Side-chain swaps in a minibinder against the bacterial ATP synthase epsilon chain

The target was the bacterial ATP synthase epsilon chain: MPEPICPTDGAEKKDLEVADNTITCRLVTPSEELLNEQVVYASVPAWDGLIGFQHGGSPLVSRLGLGKLRLDFPAEAGSGSREYLVEDGFVEMGQNELVILAERAVAAEAIVESEAKAELAEAEARIVPDDAPNKLEAVEQVTRAKERARLKLSMAQGSKSAGI

The starting minibinder, 68 residues long, was: MFLMFFINKSKGTLYVVIKRNGDYYLVKYEPSGRLIVYFIYEDETAEIVLEAEVTSEEAEETIEELLQ

Structure prediction before any mutation:
Amino acid sequence: MPEPICPTDGAEKKDLEVADNTITCRLVTPSEELLNEQVVYASVPAWDGLIGFQHGGSPLVSRLGLGKLRLDFPAEAGSGSREYLVEDGFVEMGQNELVILAERAVAAEAIVESEAKAELAEAEARIVPDDAPNKLEAVEQVTRAKERARLKLSMAQGSKSAGI
Amino acid sequence: MFLMFFINKSKGTLYVVIKRNGDYYLVKYEPSGRLIVYFIYEDETAEIVLEAEVTSEEAEETIEELLQ
Repeated sequence: MPEPICPTDGAEKKDLEVADNTITCRLVTPSEELLNEQVVYASVPAWDGLIGFQHGGSPLVSRLGLGKLRLDFPAEAGSGSREYLVEDGFVEMGQNELVILAERAVAAEAIVESEAKAELAEAEARIVPDDAPNKLEAVEQVTRAKERARLKLSMAQGSKSAGI
Repeated sequence: MFLMFFINKSKGTLYVVIKRNGDYYLVKYEPSGRLIVYFIYEDETAEIVLEAEVTSEEAEETIEELLQ
């Protein structure tokens, strides 16, 4: 097992090399593969919170929740970040390969702000009657719809701000 | 019963999500012939319940058996 490496002063090489400590990240939906890139870090919305992935991470399989997937790219790819809204599925990490299986996924730049606003307004207008059968489930569905719409709107607005 | 397929085109790995009677399975089949079946518990923890090297035909049979 390799130990973390401190640079060796005076080693034959040392220009300041940018170590490529990346993982291969794949984002896959049932209809297509949306992304197959090297990333330095991934923040993944698992069912119970965010999980961060980077080179050397331990094997993991977990349920994917509803949330924002953030991918940070290495210097040779511009050092930027990309975001996706992902919704349900699984995340698998192993051998420095991160596979995100999302039932639905949309890139932040593909989210239309006016549509997200309409979706949020619709979700906020939902009412669960006090005597509804399965009231707890119905309330949870409304809460999730609001969260989804708020995330979509935030992501649509963030994309425009990043373009400043 | 619920069935969803994911194909990692760049590696040729097939993932199948199977939900049956409240149980969740994640099946992974690699081009090398490695088949892994995960069982997903109610607390969302995963356990490998099958790991083998199989032909594509045997992988299909395994998936069909999980669907029954």

The site lay mostly on the target's beta strands. It offered nonpolar surface at V28, P30, V61, F90, V99 and L101, along with charged residues such as R26, E33, R63, E92 and E97 and a loop carrying W47 and D48. All structures and outcomes here are a model's predictions, and none was measured. Each design was one swap away from the baseline, meaning the best design up to that point.

For the K28N variant, the predicted strength of binding shrank. K28, on binder strand 3, had rested against target E92 and formed a salt bridge with it. Asparagine managed only a hydrogen bond, and binder Y15 also lost its packing against E92. A short, neutral amide was probably a poor substitute for a long, positive side chain beside this carboxylate.

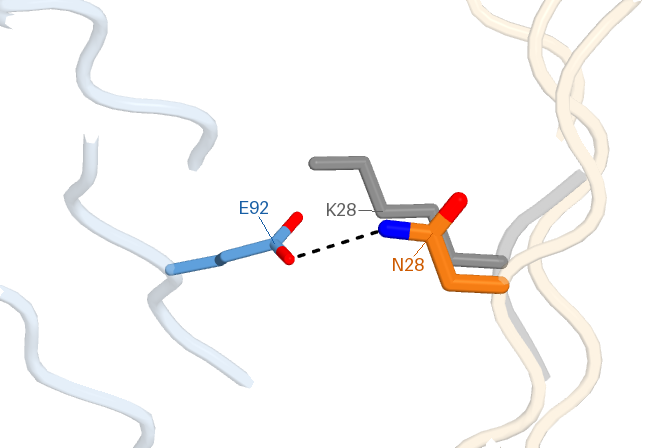
K28N beside target E92, with the old side chain in gray, the new one in orange and the target residue in blue. The close-ups each come from a single predicted structure, whose polar contacts are dashed; only those that persist from model to model count as bonds in the text.

With Y15K, the binder was predicted to hold the target far more loosely. Y15, on binder strand 2, had hydrogen-bonded to target E92 while lying against E92, V99 and L101. The variant could not be placed reliably, so its contacts are unknown. Lysine could in principle pair with E92, but it presumably could not cover the nonpolar residues as the ring had.

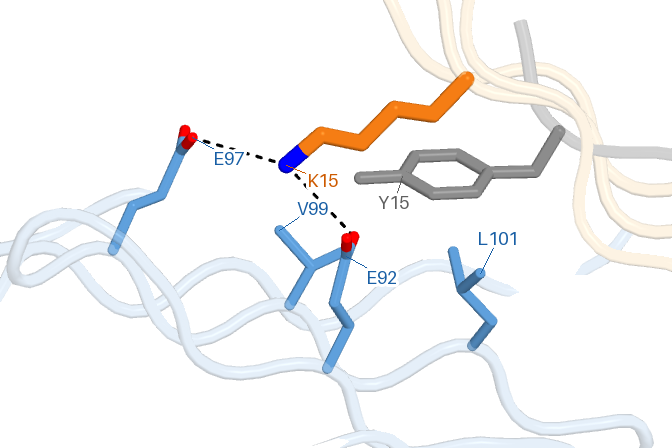
Y15K with target E92, E97, V99 and L101.

As far as modelled binding went, I7T was about neutral. This position on binder strand 1 only grazed target V28 with either side chain, so isoleucine had little direct contact to lose. Binder Y15 again lost its packing against target E92, which suggests that this loss alone cost little.

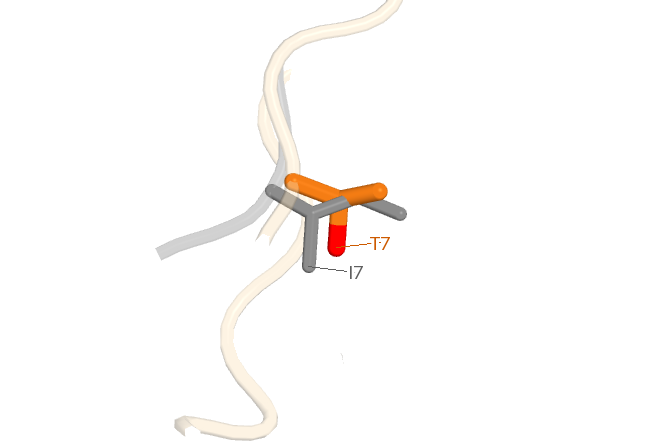
I7T, with no target residue near enough to draw.

Computed binding weakened with K28I. Isoleucine hardly reached target E92 and the salt bridge was gone. Binder Y15 also lost its hydrogen bond and packing with E92, and binder I40 came away from target R63. Since both a polar and a nonpolar replacement fell short, lysine's charge and reach were the likely assets.

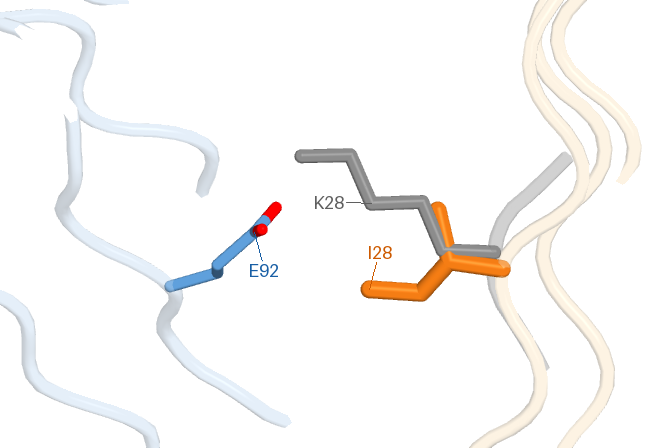
K28I beside target E92.

Once Y38F was made, the binder was expected to bind much as before. Y38, on binder strand 4, had leaned on target V61 and hydrogen-bonded to target E92. Phenylalanine kept the V61 contact without the hydroxyl, so that hydrogen bond looked dispensable. So did the contact between binder I40 and target R63, which also lapsed.

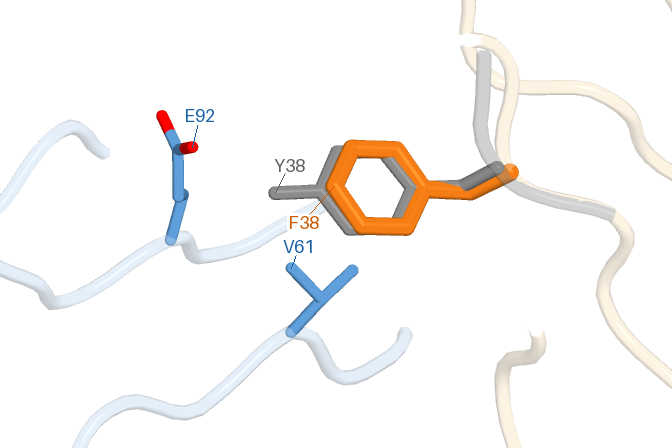
Y38F with target V61 and E92.

For predicted binding, V17D was severely detrimental. V17, on binder strand 2, had sat against target F90, as did binder Y24, L26 and I40. No trustworthy bound arrangement emerged for the variant. The likely trouble was the cost of stripping water from a carboxylate to fit it into this hydrophobic cluster.

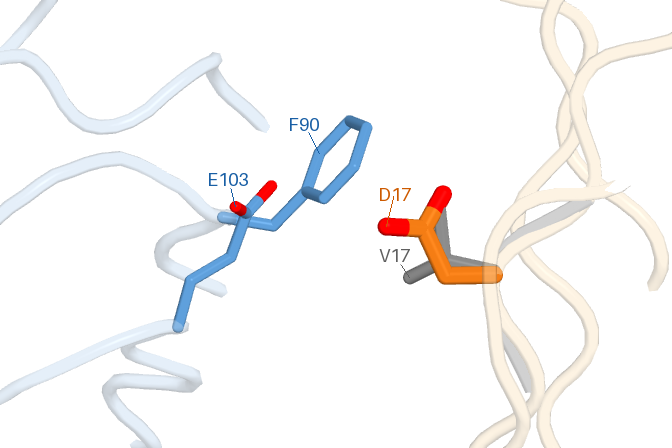
V17D laid onto the earlier design's pose, with target F90 and E103.

For the Y38S variant, modelled affinity fell. Serine made no lasting contact with the target, and binder Y15 stopped packing against target E92. Phenylalanine had given up the hydrogen bond at no clear cost, so the comparison points to the ring against target V61 as the useful part of Y38.

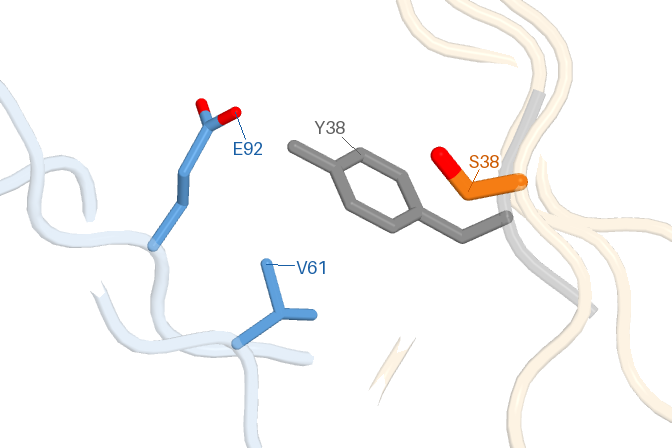
Y38S with target V61 and E92.

With Y15Q, the binder was computed to bind more loosely. Glutamine can form hydrogen bonds, but it has no broad ring to lay over target V99 and L101. The penalty was smaller than with lysine, though this variant's placement was also too uncertain for contacts to explain the difference. The starting sequence remained the baseline.

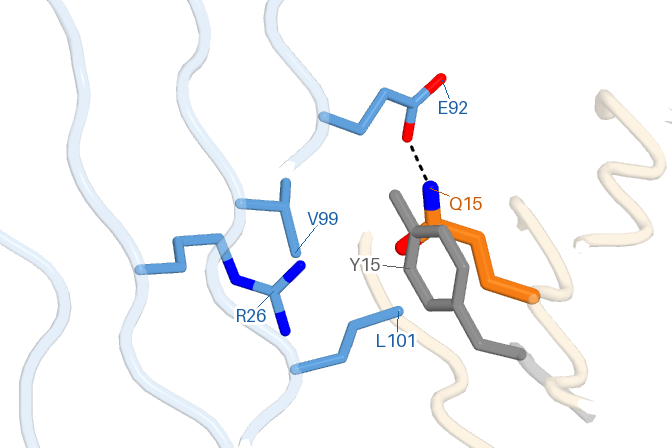
Y15Q with target R26, E92, V99 and L101.

In terms of predicted binding, E44G was highly beneficial, and it became the baseline. E44, on binder strand 5, had rested against target W47. Glycine instead used its backbone to hydrogen-bond with target S62 and with the backbone of target R63. Binder E42 gained a backbone hydrogen bond to W47, although binder D43 came close to the similarly charged target D48. Glycine's small size and flexibility plausibly let the main chain approach the target strand, and removing a negative charge near D48 may also have helped.

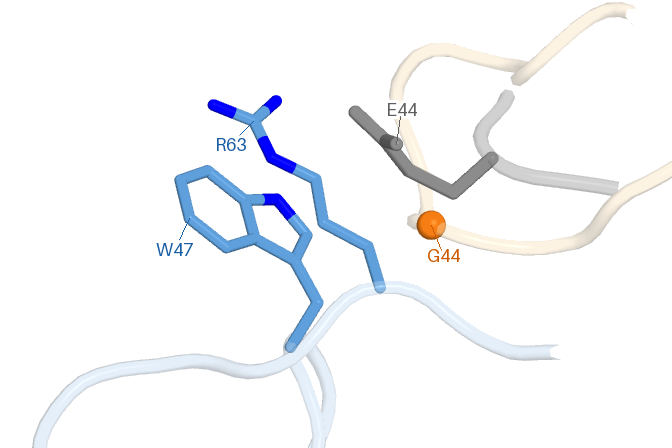
E44G with target W47 and R63.

On that new baseline, the computed strength of binding persisted with K11R, and the swap was not kept. K11, in a binder loop, had packed against target E97 and formed a salt bridge with it. Arginine preserved the bridge but sat near the positive target R26, so it offered no evident advantage.

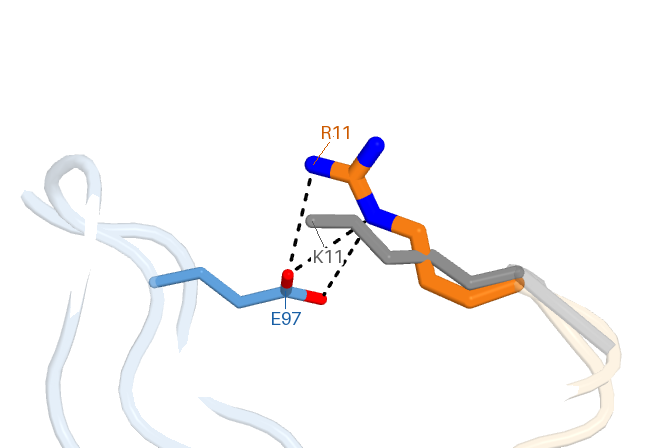
K11R beside target E97.

Once N8E was adopted, the binder was predicted to bind more tightly, and the swap joined E44G in the baseline. N8, on binder strand 1, had hydrogen-bonded to target R26. Glutamate made a salt bridge there, and its longer side chain packed against target R26 and V99. Those gains apparently outweighed its closeness to the negative target E33.

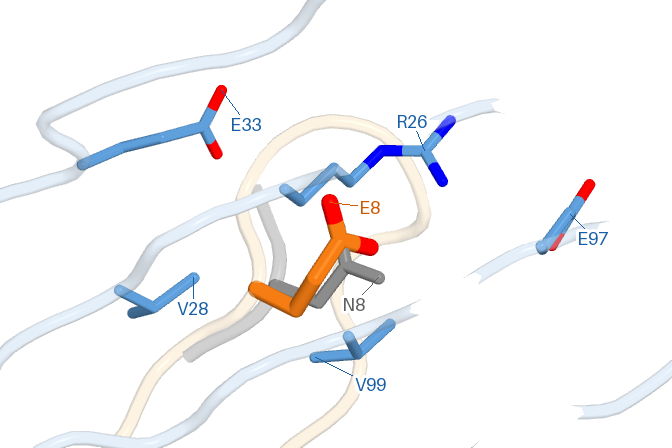
N8E with target R26, V28, E33, E97 and V99.

As for modelled affinity, E8L was strongly detrimental. The salt bridge to target R26 disappeared and the binder shifted, with leucine settling on target V28, T29 and L101, a patch that binder F6 had covered. F6 lost V28, and binder M4 lost target P30 and E103. New packing between binder K11 and R26 did not compensate. The charge pair may have been helping to hold strand 1 in position.

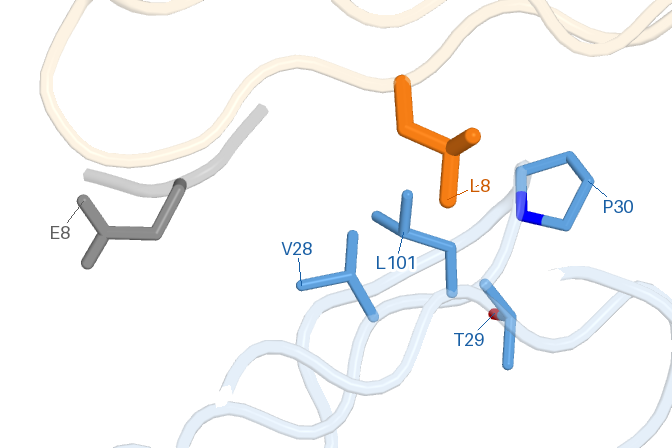
E8L with the old binder laid onto the new pose, showing target V28, T29, P30 and L101.

For the I7F variant, the expected strength of binding grew, and the swap was carried forward with E44G and N8E. Phenylalanine, like isoleucine, only brushed target V28, so direct contact did not explain the gain. Nearby, binder S10 traded its hydrogen bond to target R26 for backbone and side-chain bonds to target E33. Binder E8 and D43 were no longer close to target E33 and D48, respectively, though binder K11 now had the positive charge of R26 nearby. The larger ring may have acted indirectly, by adjusting how the neighboring loop sat.

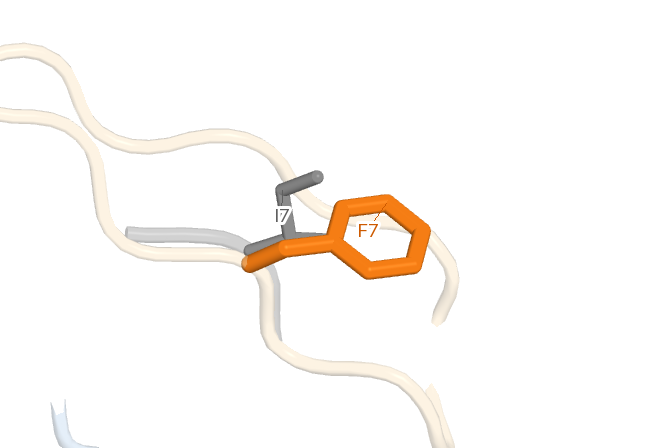
I7F, with no target residue within drawing distance.

With E8Y, the modelled binder held the target far more loosely. Tyrosine gave up the salt bridge to target R26 and lay across target V28, T29, P30, L101 and A102. As with leucine, binder M4 lost target P30 and E103, and binder F6 lost V28. A salt bridge from binder K19 to E103 and a restored hydrogen bond from binder S10 to R26 did not rescue it. Tyrosine's packing seemed to come at its neighbors' expense.

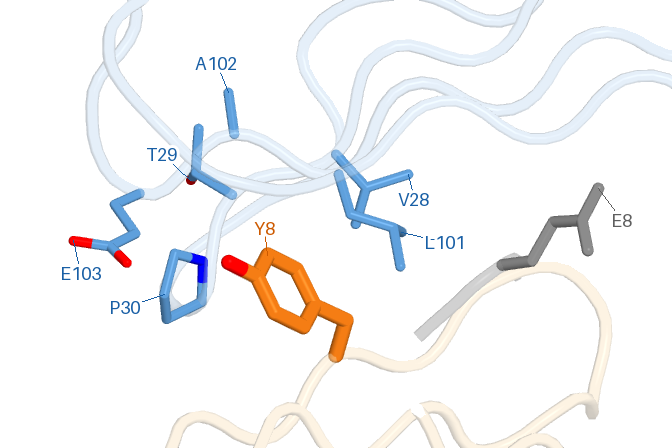
E8Y with the old binder laid onto the new pose, showing target V28, T29, P30, L101, A102 and E103.

As far as predicted binding went, E8R was very harmful. Arginine put a positive charge where glutamate had paired with target R26, and it found no stable partner. Binder M4 lost target P30, and binder F6 lost target V28 and T29. Repulsion probably contributed. More broadly, asparagine and glutamate both engaged R26, whereas every replacement that abandoned it also disturbed strand 1 packing.

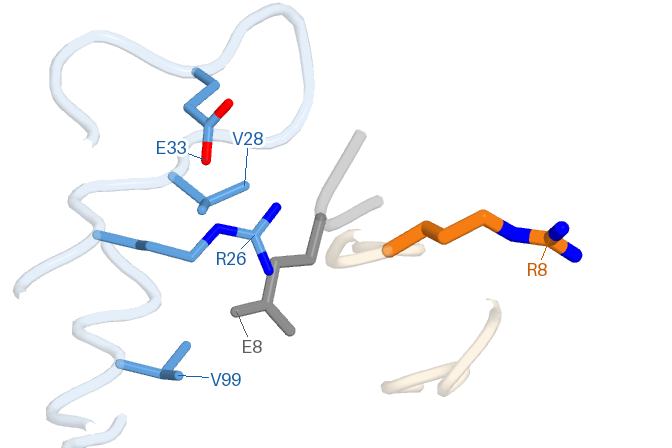
E8R with target R26, V28, E33 and V99.

For the I36T variant, computed affinity held about steady, and the baseline was unchanged. Neither residue at this position on binder strand 4 touched the target consistently. Binder D43 moved back near target D48 and binder I40 lost contact with target R63, with little apparent consequence.

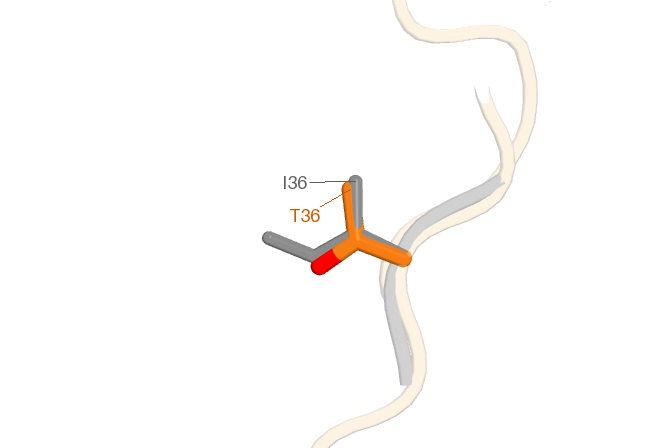
I36T, with no target residue close enough to show.

The best design overall combined E44G, N8E and I7F, and was predicted to bind far better than the start: MFLMFFFEKSKGTLYVVIKRNGDYYLVKYEPSGRLIVYFIYEDGTAEIVLEAEVTSEEAEETIEELLQ

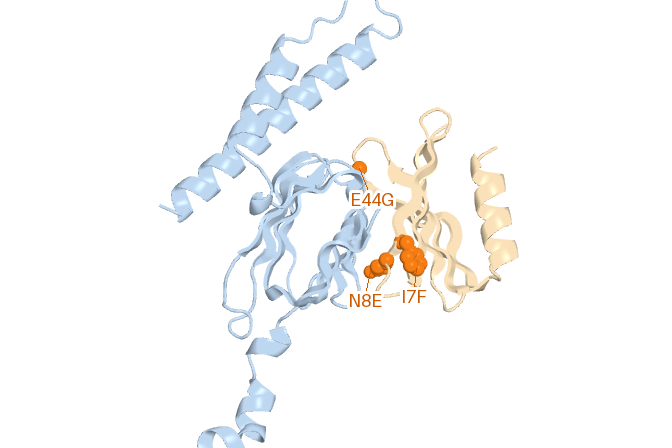
The whole final complex, with the target in pale blue, the binder in pale orange and the changed positions F7, E8 and G44 as orange spheres.

Taken together, the predictions favored a binder that covered this target's nonpolar surface and paired with the charges around it. Binder M4 and F6 covered the region around target P30, while binder V17, Y24, L26 and I40 gathered around target F90, though only V17 among these was varied. The preferred binder residues were a tyrosine at 15 against target V99 and L101, an aromatic ring at 38 against target V61, a lysine at 28 for target E92, and a glutamate at 8 for target R26. Glycine at 44 was favored, apparently because it allowed backbone bonding to target S62 and R63, and phenylalanine at 7 seemed to help indirectly.

The binder tolerated arginine at 11 and threonine at 36. The predictions argued against putting an acid at 17, removing the ring at 15 or 38, neutralizing 28, or placing a hydrophobic, aromatic or positive side chain at 8.